# Shaping a nanobody against a goby lectin domain

Target, a bulb-type lectin domain-containing protein from Gobiidae: MRALQSHSRPTLTLTCALCRTMSRTSISTNQELRCGEFIESLNGEYYAIMQHDSNMVVYKRDHGPVWATGTNQCSGTRLVVQSDGDLVLFDSEKSVVWHSCSHVEPLSSTMRLTMCNNGELCLDNDGDTIWSSRANVEEKKK

Starting nanobody: QVQLQESGGGLVQPGGSLRLSCAASGTTSNFFLAGWYRQAPGKERELVASIVPDDSTYYAESVEGRFTISRDNVKNTLYLQMNSLKPEDTAMYYCRDEIRNSWGQGTQVTVSS

This is the structural model for those sequences.
């Protein structure tokens, strides 16, 4: 089985100009969070942050972390919402550092990762939740 | 909208130290996710240091061990302590509030050899 090809399109030189940075509550199919990027719940209480230490962390404002991928000693650089329903943290060599294991068929262009007001990070396929951080909540903060 | 004001830049000899400050106004909220960036002439702006909500810090390899980011929530101020400065550290330094996507105007650091 050959791995694939994948060659991406040429990078547009204007990509960064649109980081106007409206606080987003979600990202959708084939979008990603890169180091330093985040999504915020509509009520402003929760932030899902892709950190420069490779960890993906949900924080409750003024209280601390409430969930994480636990990948802070790995080399992850971007968290991608894939059209196959998997949420995947990749490193710079496109190796998988972490994934949600939420594959679905058929492929979908209506995936959405949302930082919800209840503190869950949720992945939906066309509005139906297929993965949620709540099942793996870990209270590891001191 | 929050306004950020950097200070503390200047001219310094190699091996010297500077402490940059970034005061936030126009808000009662403290820094939550924040960083220091720098831009040398002809180069792209690069992240130098960041601090996340639980006070964990990240540093670019070129400055790790020499620079320290911190914040003071009482003064609503972000700091960058820069030690063992090198000519390669010469740049305009900017603070950024990542949540509000707000940048300061920059403060120049020049390390003359």

The site centred on the target's strand residues Phe38, Tyr47, Ile49, Gln51 and Tyr59, bordered by His52 and Arg61 in loops. Numbering is sequential along each chain, without an antibody scheme, and all mutations were in the binder. Every structure and outcome here was computed, and none was measured.

## Trial 1

E98I and N101D, both in CDR3, were predicted to weaken binding greatly. Glu98 had only grazed the target's Phe38, and Asn101 had no stable partner. The variant could not be placed reliably, and such sparse contacts do not explain the loss.

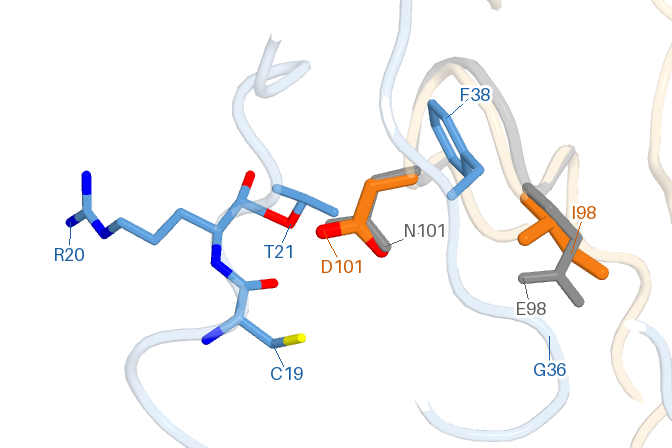
E98I and N101D near target Arg20 and Phe38, with old side chains gray, new ones orange and target residues blue. The close-ups each come from a single predicted structure, whose polar contacts are dashed; the discussion ignores those that don't recur across predictions.

## Trial 2

S50G and D54S in CDR2, with I99V in CDR3, were predicted to weaken binding. The binder shifted, and Gly50 lost a faint contact with target His52. Ser54 gained a hydrogen bond to target Tyr59, but the shorter Val99 kept only Tyr47 of isoleucine's two aromatic partners, losing Phe38.

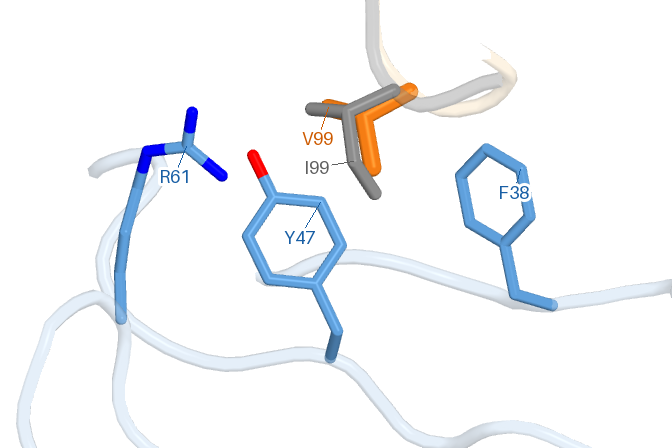
I99V beside target Phe38 and Tyr47.

## Trial 3

Together, P53F, Y58T and I99V were predicted to weaken binding sharply, leaving no dependable pose. Binder Pro53 had rested against target Ile49 and Tyr59, and binder Tyr58 against His52. Replacing a compact, rigid proline while shrinking two other contact residues may have spoiled the fit.

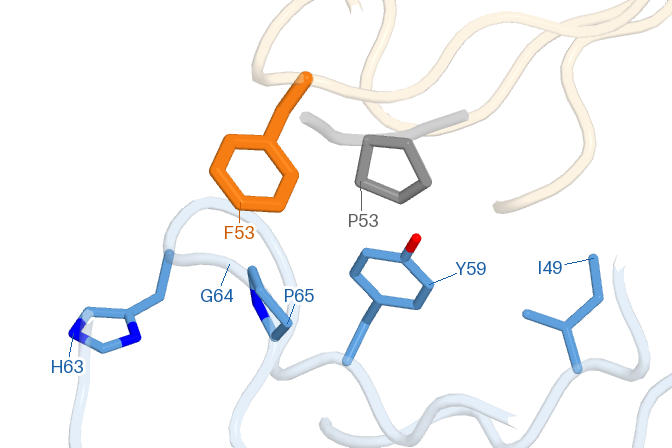
P53F beside target Ile49 and Tyr59.

## Trial 4

D54G with I99L was predicted to weaken binding severely, and the binder's placement became uncertain. Glycine removed the side chain that had met target Tyr59. Leucine branches differently from isoleucine and may have fitted Phe38 and Tyr47 less well.

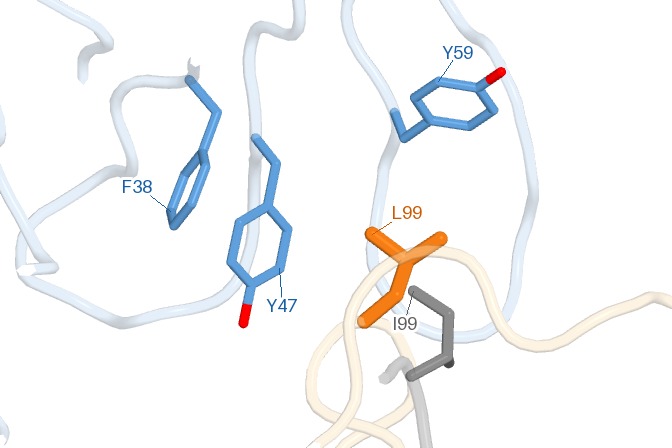
I99L beside target Phe38 and Tyr47.

## Trial 5

N30S in CDR1 and V52Y in CDR2 were predicted to strengthen binding, giving a new running best. Ser30 gave up a marginal contact with target Arg61. Tyr52 kept valine's packing against target Gln51 and added a hydrogen bond to the backbone of target His52. Tyrosine's reach and hydroxyl offer the likelier explanation, although neither mutation was tested alone.

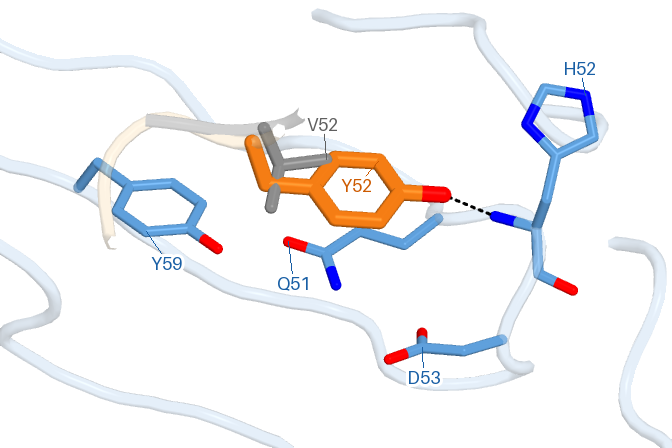
V52Y beside target Gln51 and His52.

## Trial 6

On this new background, P53L and I99V were predicted to weaken binding markedly. No trustworthy pose emerged. Both residues stayed hydrophobic, so the target surfaces they had covered, Ile49 with Tyr59 and Phe38 with Tyr47, may demand particular shapes.

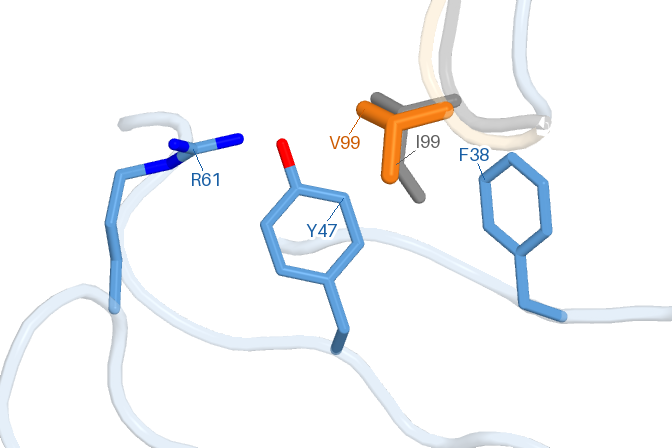
I99V near target Phe38 and Tyr47.

## Trial 7

F32W in CDR1, paired with D54Y, was predicted to weaken binding greatly. Tyr54 still met target Tyr59 and added backbone hydrogen bonds along Lys60 and Asp62 to Gly64. Trp32 kept phenylalanine's contact with Arg61 but lost Tyr47. The extra bonds may have come at the expense of central aromatic packing.

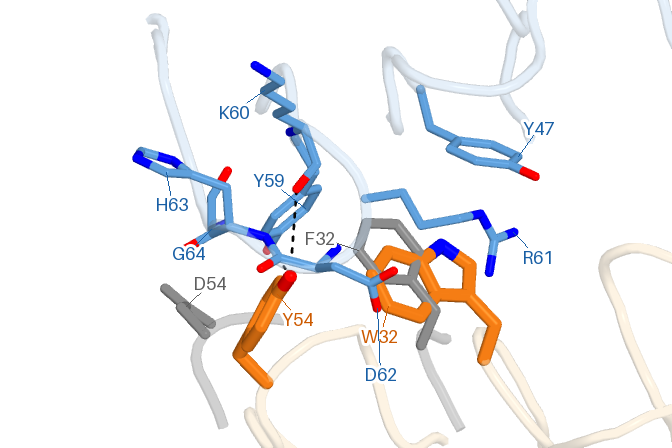
F32W and D54Y by target Tyr47 and the stretch from Tyr59 to Gly64.

## Trial 8

The combination F32L, Y52V and D54G was predicted to weaken binding heavily and had no reliable placement. It removed the ring lying against target Tyr47 and Arg61, the hydrogen bond donor facing His52, and the side chain on Tyr59.

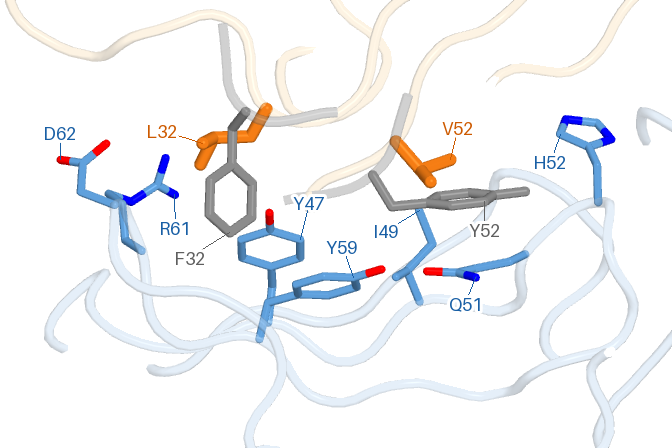
F32L and Y52V near target Tyr47, His52 and Arg61.

## Trial 9

Y52W and I99L were predicted to weaken binding by a wide margin, with the pose unresolved. Tryptophan is bulkier than tyrosine and lacks its hydroxyl, so it may have suited target Gln51 and His52 poorly. Leu99, shared with trial 4, could equally have been responsible.

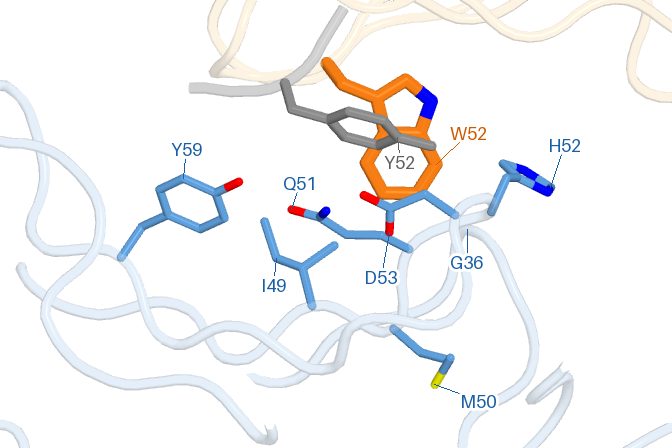
Y52W beside target Gln51 and His52.

## Trial 10

With F32L and I99T, binding was predicted to weaken steeply. Leu32 kept target Tyr47 but lost Arg61, which now lay near the binder's like-charged Arg100. Thr99 still touched Phe38 and Tyr47, though its polar hydroxyl probably suited those rings less well. Binder Asp54 also lost contact with Tyr59.

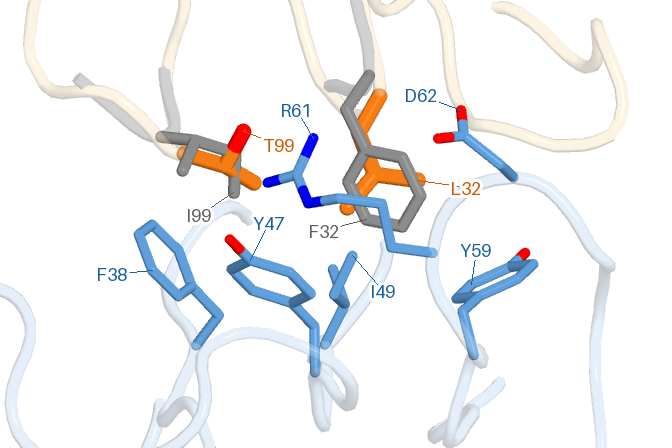
F32L and I99T among target Phe38, Tyr47 and Arg61.

## Trial 11

F32S, P53E and D54V were predicted to weaken binding drastically, and no credible pose remained. Serine offered little surface to target Tyr47 and Arg61, while glutamate put a charge where proline had covered Ile49 and Tyr59, plausibly a costly place to bury one.

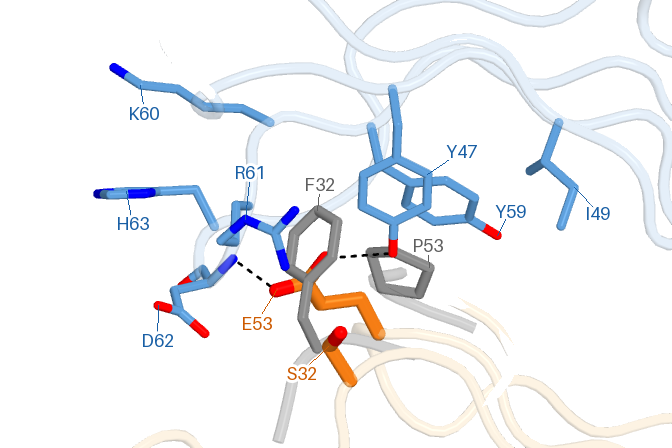
F32S and P53E near target Tyr47, Ile49, Tyr59 and Arg61.

## Trial 12

Two leucines, D54L and Y58L, were predicted to weaken binding greatly. The old side chains had met target Tyr59 and His52, respectively. The new pose was uncertain, but purely aliphatic groups may be poor partners for these polar rings.

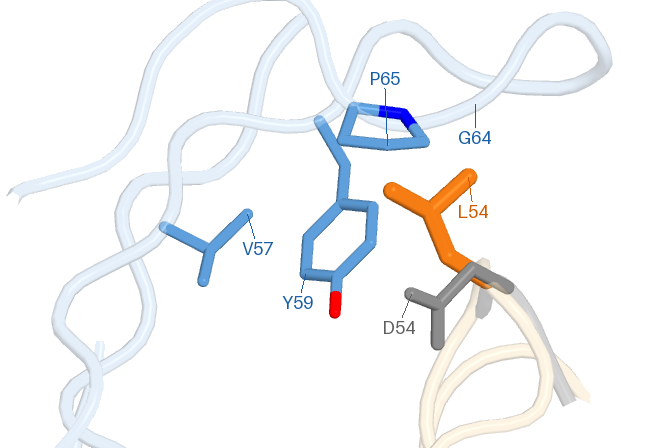
D54L near target Tyr59 and Pro65.

## Trial 13

S30D and F32W were predicted to strengthen binding and were carried forward. Asp30 formed a salt bridge with target Arg61, where serine had no lasting contact. Trp32 retained Tyr47 and Arg61 and extended its larger ring to Tyr59. The contrast with trial 7 suggests that tryptophan's fit depended on its neighbours, here Asp30 and Asp54.

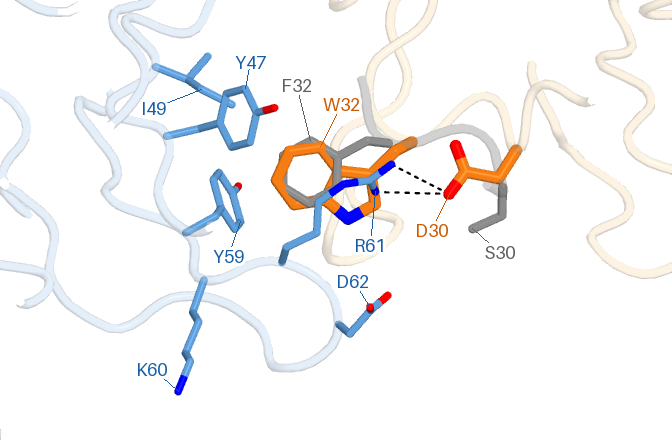
S30D and F32W by target Tyr47, Tyr59 and Arg61.

## Trial 14

W32E, L33M and Y52Q were predicted to weaken binding profoundly, leaving the complex ill defined. Glutamate might have paired with target Arg61, but could hardly replace tryptophan's broad packing. The flexible Met33 and Gln52 also replaced the residues that had met target Ile49, Gln51 and His52.

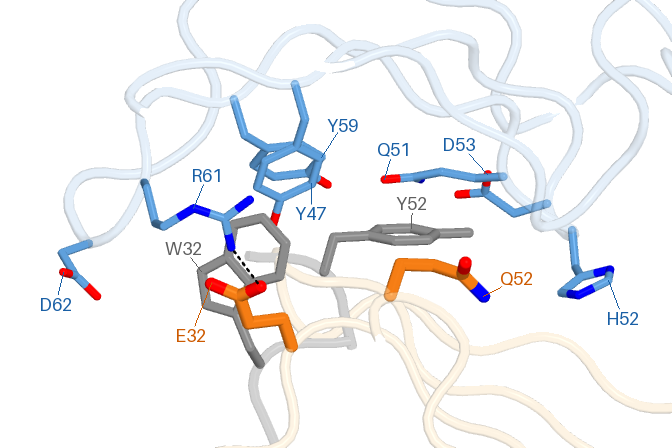
W32E and Y52Q near target Tyr47, His52 and Arg61.

## Trial 15

Taken together, D30N, Y52V and D54G were predicted to weaken binding sharply. No convincing pose was found. Asparagine removed the charge that had paired with target Arg61, while the other two mutations, as in trial 8, stripped away groups facing His52 and Tyr59.

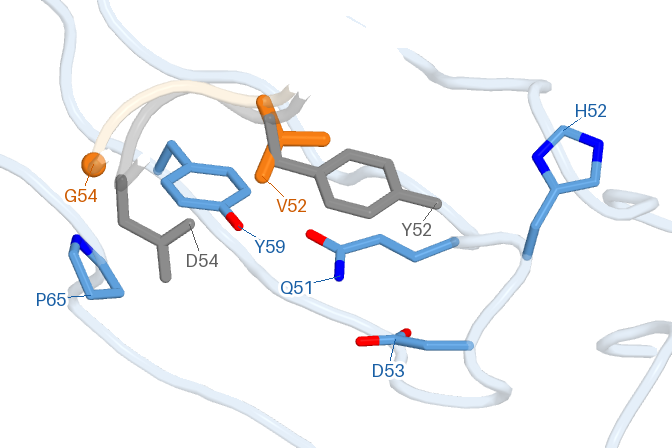
Y52V and D54G near target His52 and Tyr59.

## Trial 16

D30S, L33F and N101D were predicted to strengthen binding and became the running best. Ser30 surrendered the Arg61 salt bridge, and position 101 merely traded a glancing contact with target Arg20 for one with Leu4. Phe33 kept leucine's partner Ile49 and also covered Gly36, whose lack of a side chain may leave room for a ring.

The binder shifted, letting Tyr52 pack against target Ile49 and His52 and add a hydrogen bond to the latter, while framework Leu47 left His52. Closer central packing plausibly outweighed these losses.

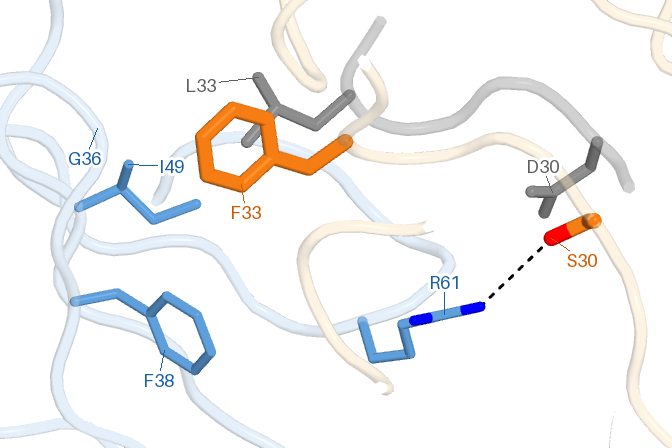
L33F and D30S by target Gly36, Ile49 and Arg61.

## The resulting design

The overall best came from trial 16: QVQLQESGGGLVQPGGSLRLSCAASGTTSSFWFAGWYRQAPGKERELVASIYPDDSTYYAESVEGRFTISRDNVKNTLYLQMNSLKPEDTAMYYCRDEIRDSWGQGTQVTVSS

It differed from the start by N30S, F32W, L33F, V52Y and N101D. Its modelled interface was confident, and its predicted binding was far stronger.

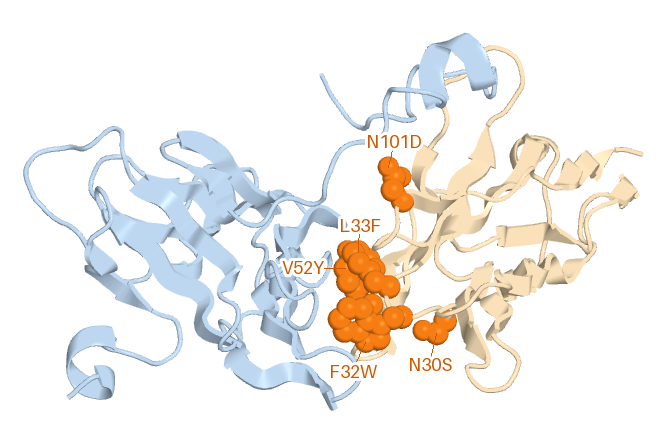
The final complex, with the target pale blue, the binder pale orange and changed side chains as orange spheres.

## What this target wants

The predictions favored three aromatic binder residues: Trp32 against target Tyr47, Tyr59 and Arg61; Phe33 over Gly36 and Ile49; and Tyr52 packing on Ile49, Gln51 and His52 while hydrogen bonding to His52 and the Gly36 backbone.

Around them, the predictions favored keeping compact Pro53 on target Ile49 and Tyr59, branched Ile99 on Phe38 and Tyr47, and aromatic Tyr58 on His52. Small polar Asp54 and Ser56 finally hydrogen bonded to target Gln51, and Asp54 also to Tyr59. The salt bridge from position 30 was dispensable, and two like-charge pairings persisted: binder Asp54 near target Asp53, and binder Arg100 near target Arg61.

The predictions disfavored variants that shrank position 32, replaced Tyr52, Pro53, Tyr58 or Ile99, or put glycine or a hydrophobic side chain at 54. Because mutations always came in groups, these preferences remain inferences.